Changing side chains on a minibinder against the repressor Rex

The binder covers a mostly helical surface of Rex, a redox-sensing transcriptional repressor from Gemmatimonadota. This surface combines nonpolar patches of leucine, alanine and aromatic side chains with several positively charged arginines. The binder is a 77-residue protein with three helices and an aspartate-rich tail. All the structures and binding effects described here come from computation, and none has been measured in a laboratory.

The target sequence is: MLPRKIADSTVRRLALYLRFLEEFEGQGRDTISSESLAQRAGTTSAQVRKDLSFFGSFGKRGLGYDVHALISRLRDILGLGRGYRVLIVGAGRLAGALVQYAGFPARGFGVVAVVDHDPAKIGTVWGNLAIEDVAGLEAIVARERVEIAILVTPAEPAQSLVDRLVAAGVTAVLNFAPVQLHVPEGIDVKNVNLAVELETLSYALAHRVSA

The starting binder is: GEREFREMLEELMEELRDLLKEIIRLLRESGNERYANILEEKLKNAKNINDFVDAYLIALQIASEVRDDDDDDDDFF

Predicted structure:
């Protein structure tokens, strides 16, 4: 069976459905209606049914969806069935939160290293990781077989660090730094700084909304 | 130490709260009431750093969904 290309917007909605389904499972619910899932996800029951229909028949008429089965299937669709090795670059407040974030290991994202340049931070232990010197970035990427880098630095060093990451073979970057990064073709960068996204969203909404 | 780390996370949670409140306000002003209600409930129930990171990531997904009204798979005027 050939894999089908899924629109980015559909992928984002599926990820959102998964988050809420996990909440429902934690509440002990075995089944959920498309109406309930849509309400939580901020969409329509028709949209939920359409999105889920791409991946087979999950629901029974009048009975809803099996929560556990749907979670399992959505994890497979979203590529969460295997682990990904993650490096955090920058040992600031947000990095500390991300190291503690249970959602990453739950979804197969394993933080394998944290790096920083500050001598006062190097050697500090967060959970089971000691903060390492960013001077050894390339060796750490190779040693840990890093697949995803999370860049949580100030603006100033961000471009040079992503250049080093790319040269070391990293092809996926989550950019929390408040700058636009320039990368070669084939490198995936997702901008995840909410403050920057808020500014972009504000501009877009101001130019679209007339009522 | 451990106390300083905890204080650092508390400061971050306050910053995240402020950011989330701003996106909730923008969503309401633009008529995206259901999305605004989702984030408001997440924020109201947020008790620890994990909850705030969850809310942060959901807010990013929502912001992206709202902005992607210019998605190339839709008809242009």
């Amino acid at each position: 069976m050939l894999p089908r290309k899924i629109a980015d917007s559909t992928v984002r909605r599926l990820a959102l459905y998964l988050r809420f389904l996990e909440e429902f499972e934690g509440q002990g619910r075995d089944t959920i209606s498309s109406e309930s899932l849509a309400q939580r996800a901020g969409t329509t029951s028709a949209q939920v049914r359409k999105d889920l229909s791409f991946f087979g028949s999950f629901g029974k008429r009048g009975l809803g969806y099996d929560v556990h089965a749907l979670i399992s299937r959505l994890r497979d669709i979203l590529g969460l069935g295997r682990g990904y090795r993650v490096l955090i670059v920058g040992a600031g407040r947000l990095a500390g939160a991300l190291v503690q974030y249970a959602g990453f290991p739950a979804r197969g994202f394993g933080v394998v290293a944290v790096v920083d340049h500050d001598p006062a931070k190097i050697g500090t232990v967060w959970g089971n990781l000691a903060i390492e010197d960013v001077a050894g970035l390339e060796a750490i990427v190779a040693r840990e077989r890093v697949e995803i880098a999370i860049l949580v630095t100030p603006a100033e060093p961000a471009q040079s660090l992503v250049d080093r990451l790319v040269a070391a073979g990293v092809t996926a970057v989550l950019n929390f730094a408040p700058v636009q990064l320039h990368v070669p073709e084939g490198i995936d960068v997702k901008n995840v700084n909410l403050a920057v996204e808020l500014e972009t969203l504000s501009y877009a909404l101001a130019h679209r909304v007339s009522a | 130490g451990e106390r300083e780390f905890r204080e650092m996370l508390e400061e971050l949670m306050e910053e995240l709260r402020d950011l989330l409140k701003e996106i909730i306000r923008l969503l309401r002003e633009s008529g995206n009431e259901r999305y605004a209600n989702i984030l408001e409930e997440k924020l109201k129930n947020a008790k620890n750093i994990n909850d705030f990171v969850d809310a942060y990531l959901i807010a990013l997904q929502i912001a992206s969904e709202v902005r992607d009204d210019d998605d190339d798979d839709d008809d242009f005027f």

In the starting model, the binder's first helix runs from target W126 and R93 to target L198 and L205. The second helix lies near target E23 and G42, while the third crosses target Y101, R19 and L194 and ends beside target R12 and R13. Each mutant is made from the best design so far and compared with it.

The first mutant combines D54R, Y56A and V66A, and it comes out far behind in the prediction. In the starting design, binder D54 forms a salt bridge with target R19 and a hydrogen bond with target Y101. Binder Y56 rests against target F176 and L194 and hydrogen bonds to the target backbone, while binder V66 touches target L201. The mutant cannot be placed reliably, so its contacts are unknown. Putting arginine beside arginine and shrinking packed side chains could both do harm, but their effects cannot be separated here. The starting design is retained.

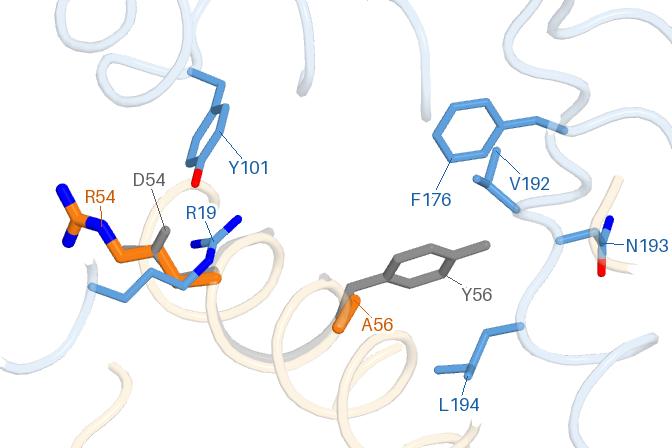
D54R and Y56A, laid onto the earlier design's pose, are shown near target R19, Y101, F176 and L194, with old side chains gray, new ones orange and target residues blue. Each close-up shows one of several predicted models, with close polar atoms joined by dashes; the text goes by what most predictions agree on, which may be fewer bonds.

With E65L, in the third helix, computed binding goes up. The glutamate makes a salt bridge with target R13, whereas the leucine lies against both R12 and R13 of the target. Arginine has a hydrocarbon stem beneath its charged tip, and covering those stems may be worth more than an ion pair that competes with water. Elsewhere, binder V53 gains contact with target A97, and binder E11 loses its salt bridge to target R93. E65L is carried forward.

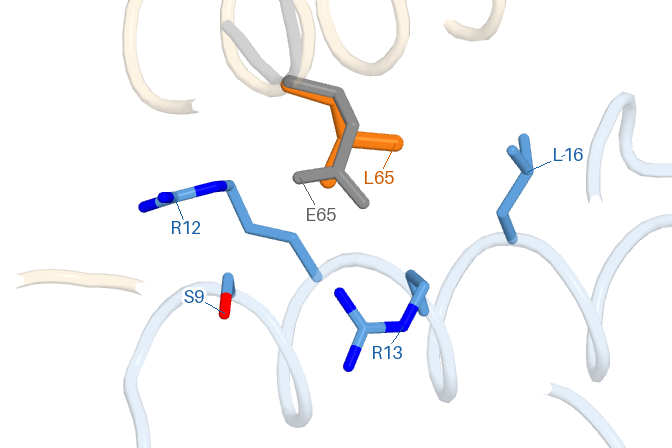
E65L is shown with target S9, R12, R13 and L16.

The replacement D73N leaves predicted affinity about the same. It removes a negative charge from the binder's tail, where neither aspartate nor asparagine holds a lasting contact with the target. With apparently little to gain or lose, D73 stays.

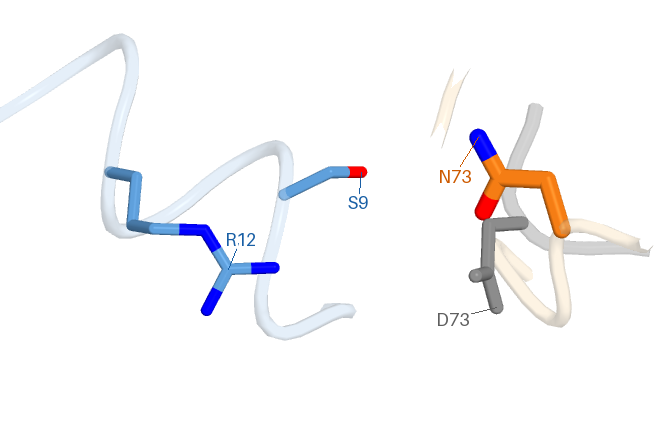
D73N is shown with target S9 and R12.

Together, N50Q, V53A and D54E are strongly disfavored by the calculation. All three original residues sit in the third helix against target Y101. Binder N50 also hydrogen bonds to the backbone of target A102, and binder V53 touches target A97. The mutant lengthens both polar side chains and trims the nonpolar one, which may upset a close fit around the tyrosine. The model gives no dependable arrangement in which to check that idea, and the set is dropped.

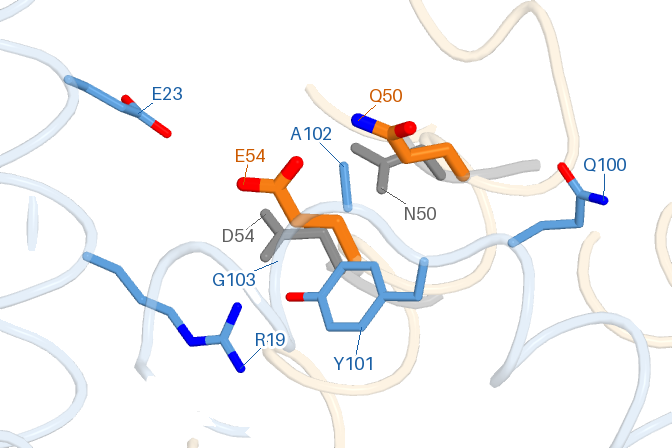
N50Q and D54E appear with target R19, E23, Y101 and A102.

F5Y, in the first helix, comes out ahead in the prediction. The phenylalanine lies against target G96, Q100 and W126. Tyrosine keeps the packing with G96 and W126, and adds a hydrogen bond to the backbone of target G96. Its hydroxyl probably explains the gain, supplying a polar contact from a ring that already fits, although packing also shifts elsewhere. The best design so far now carries F5Y and E65L.

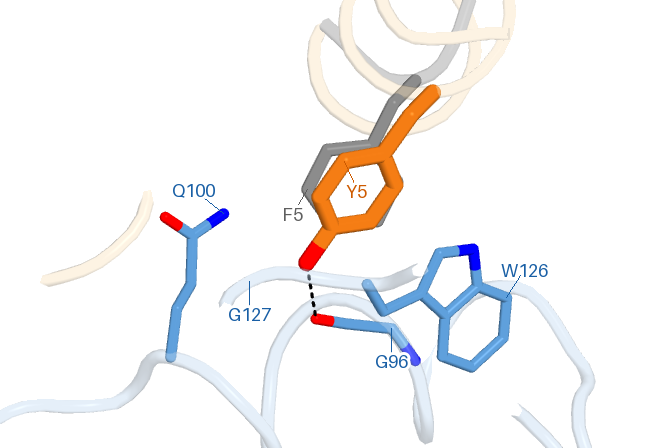
F5Y is shown beside target G96, Q100, W126 and G127.

Predicted affinity is lower for the mutant with D54R, Q61T and D74A. Arginine at binder position 54 gives up the salt bridge to target R19 and the hydrogen bond to target Y101, and only grazes those residues. Binder Q61 also hydrogen bonds to target R19, while threonine instead rests on target R12 and L16. Binder position 74 has no stable contact in either form. Taking polar partners from target R19 and offering it a positive charge is a plausible cause, though this mutant does not isolate it. None of these replacements is kept.

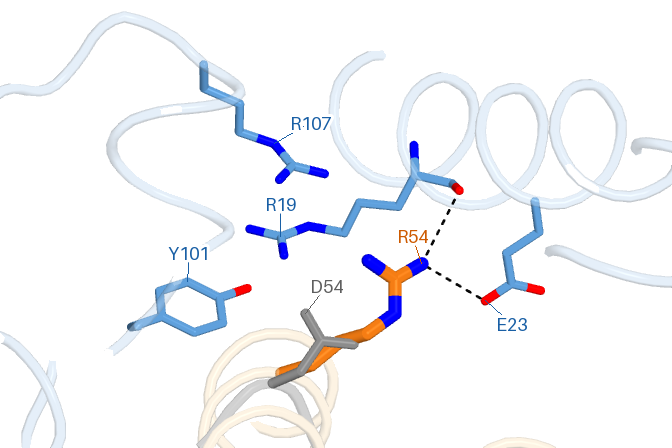
D54R is shown with target R19, E23, Y101 and R107.

When L9Y, E29D and Y56F are made together, computed binding goes down sharply. Binder L9 touches target A97, and the larger tyrosine spreads onto target G96 and Q100, hydrogen bonding to both. Meanwhile binder Y5 loses its hold on target G96 and W126, which suggests that the tyrosines compete for one site. Binder D29 still touches target L205 but lacks the backbone hydrogen bond to target R208, and binder F56 keeps the packing on target L94 and L194. The set is discarded, and it illustrates why new contacts must be weighed against what their neighbors lose.

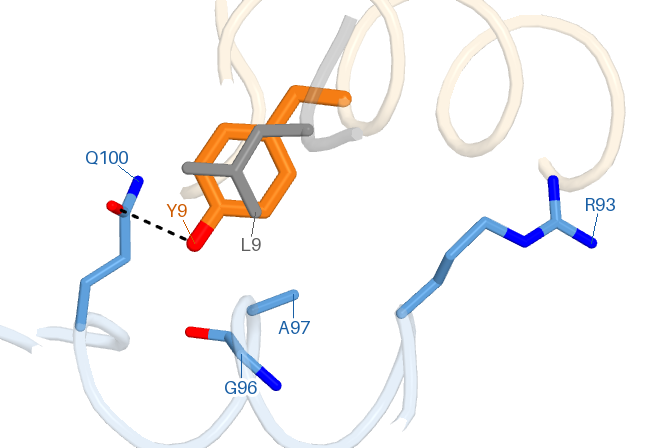
L9Y appears with target R93, G96, A97 and Q100.

On its own, D74A comes out about level in the prediction. Neither side chain at this tail position settles against the target, and the aspartate is retained. The result suggests that the earlier setback with D54R, Q61T and D74A arises from one or both of the helix replacements.

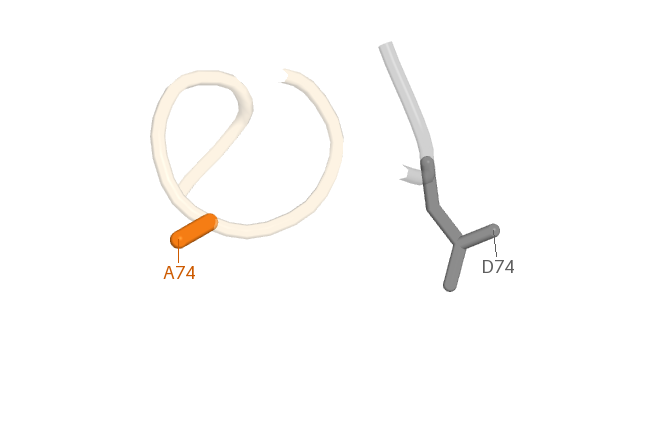
D74A is shown with the old binder laid onto the new pose and no target residue close enough to draw.

The calculation disfavors M8Y. In the first helix, methionine touches both R93 and W126 of the target, but tyrosine retains only R93. Nearby, binder Y5 loses target W126 and binder L9 loses target A97, despite gains such as a hydrogen bond from binder Y5 to target Q100. A flexible chain seems to fit this space better than a broad, rigid ring, and M8 remains.

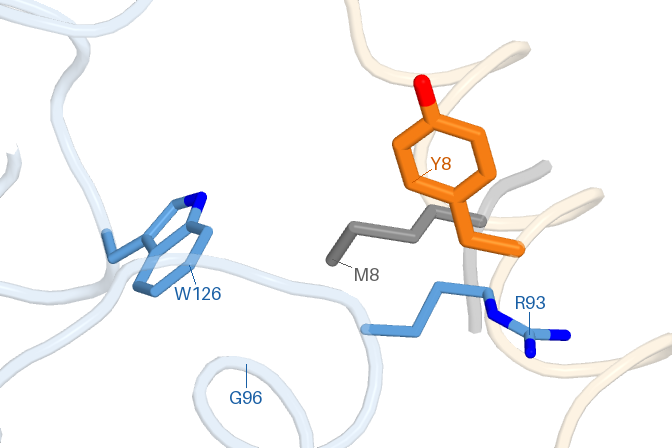
M8Y is shown beside target R93, G96 and W126.

I49L, in the third helix, comes out behind in the prediction. Isoleucine and leucine are the same size and differ in where they branch, and both touch target A97. Other contacts shift in both directions without clearly explaining the loss. The design keeps I49.

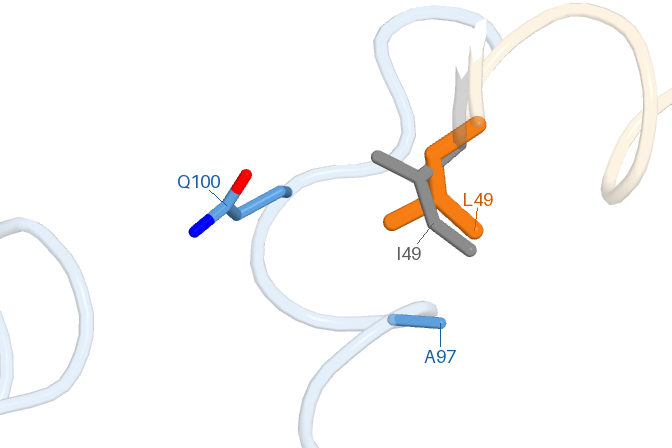
I49L is shown with target A97 and Q100.

For L57P, L60V and F76L, predicted affinity is much lower. Binder L57 rests on target Y101, whereas the proline touches target R19 instead. Proline also lacks the backbone hydrogen that a helix uses for bonding, making it a likely, though unproven, source of trouble in the middle of the third helix. Valine at binder position 60 preserves contact with target V192 and L194, and tail position 76 has no lasting partner either way. The mutant is set aside.

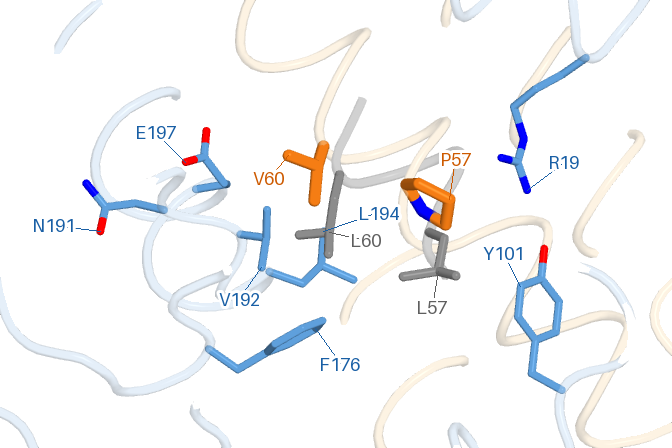
L57P and L60V appear with target R19, Y101, F176, V192 and L194.

The combination of Q61K, L65M and D70A falls far behind in the prediction. Binder Q61 hydrogen bonds to target R19, binder L65 lies on target S9, R12 and R13, and binder D70 only brushes target A204. None of the new side chains keeps a stable target contact. The lysine may be repelled by this arginine-rich patch, and methionine may fit it less well than leucine, but their shares of the loss are unknown. The best design so far is unchanged.

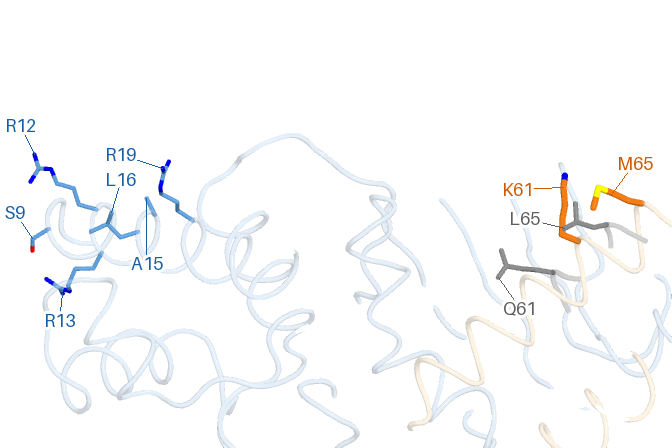
Q61K and L65M are shown with target S9, R12, R13, L16 and R19.

Computed binding holds about steady with D54E alone. Glutamate preserves the salt bridge to target R19 as well as the hydrogen bond and packing with target Y101, so the position appears to accept either acid. This points toward N50Q, V53A or a combined effect in the earlier mutant containing D54E, although that one lacks F5Y. The aspartate stays.

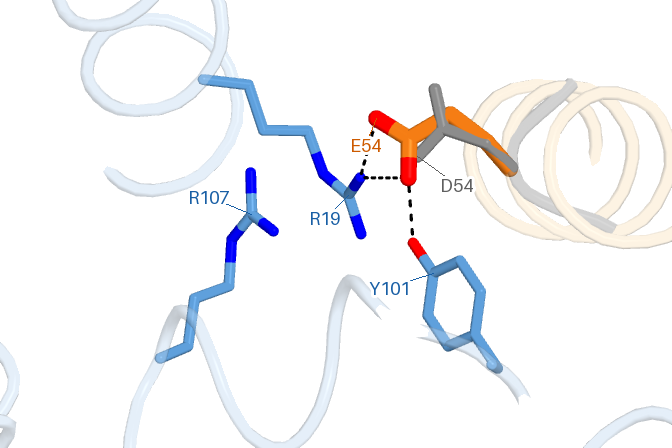
D54E is shown with target R19, Y101 and R107.

The mutant carrying L12V, S30T and I38T is favored by the calculation. In the first helix, binder L12 and S30 make only glancing contacts, while V12 settles against target R93 and T30 against target L205. In the second helix, binder I38 touches target A41, whereas threonine meets target F20 and hydrogen bonds to the backbone of target R40 and G42. With both a methyl and a hydroxyl, threonine suits a spot where a ring adjoins exposed backbone. Any of the three may contribute, and the gain comes despite the loss of the hydrogen bond from binder Q61 to target R19. All three are carried forward.

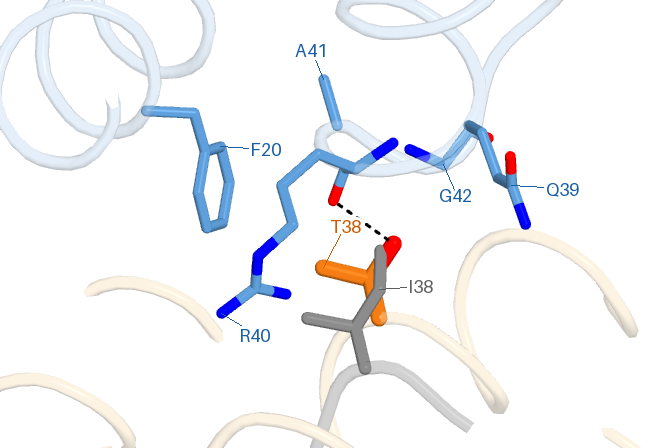
I38T appears with target F20, R40, A41 and G42.

E41Y, K42N and D74A together make little difference to predicted affinity. Tyrosine at binder position 41 lies on target R40, as the glutamate does. Binder K42 has a salt bridge to target E23 but sits near the like charge of target R40, and asparagine exchanges both for a hydrogen bond to that arginine. The lost attraction may offset the benefits, while binder position 74 again has no firm partner. These replacements are not adopted.

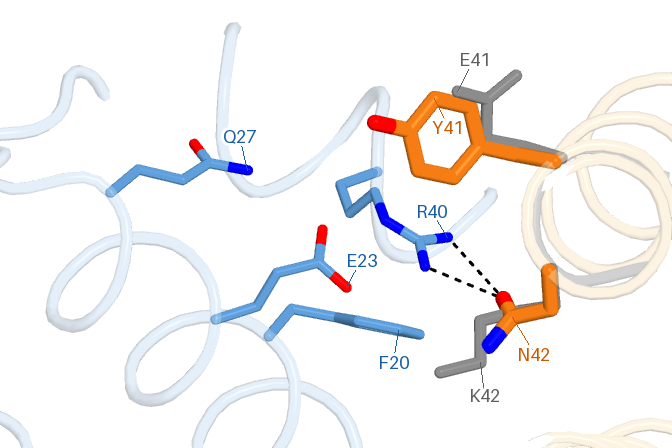
E41Y and K42N are shown with target F20, E23, Q27 and R40.

D69E is neither favored nor disfavored by the calculation. At the end of the third helix, the aspartate has no persistent contact, while the longer glutamate reaches target R13 to form a salt bridge. The cost of shedding water and fixing flexible side chains in place may cancel that attraction. D69 is retained.

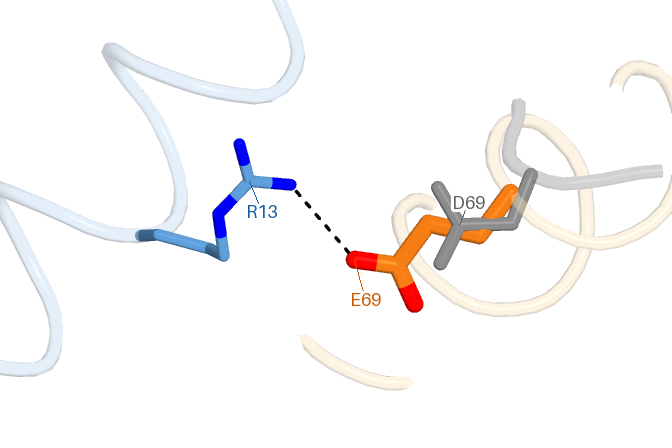
D69E is shown with target R13.

The best design overall carries F5Y, L12V, S30T, I38T and E65L. Its predicted affinity is much higher than that of the starting design, and its interface is modelled with confidence.

Its sequence is: GEREYREMLEEVMEELRDLLKEIIRLLRETGNERYANTLEEKLKNAKNINDFVDAYLIALQIASLVRDDDDDDDDFF

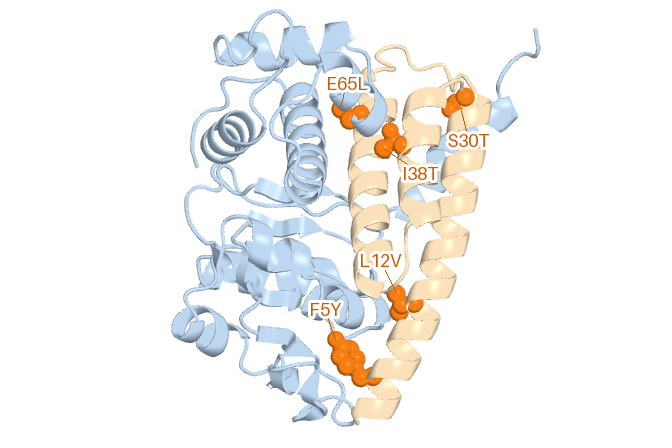
The whole final complex is shown with the target pale blue, the binder pale orange and the side chains that differ from the start as orange spheres.

Along the binder's first helix, the predictions favor tyrosine at position 5, where it can touch target W126 and hydrogen bond to the backbone of target G96. They prefer methionine to tyrosine at binder position 8, and a large ring at position 9 may displace binder Y5. Binder L19, I23 and L26, which are never varied, cover target L194, L198 and L201. Valine at binder position 12 and threonines at 30 and 38 are favored as a group, with T38 bonding to the target backbone.

On the third helix, the favored pattern is isoleucine at 49 against target A97, with binder N50, V53, L57 and an acid at 54 around target Y101. Binder Y56 and L60 supply bulky packing against target F176 and L194, and leucine is preferred to glutamate at binder position 65, beside target R12 and R13. The combined mutants suggest avoiding positive charges at binder positions 54 and 61, proline within this helix, and alanine in place of its packed side chains. Removing single charges from the tail or adding a salt bridge at the edge brings no clear computed benefit. Overall, the predictions favor closely fitted nonpolar side chains, supported by hydroxyls that reach the target backbone without dislodging their neighbors.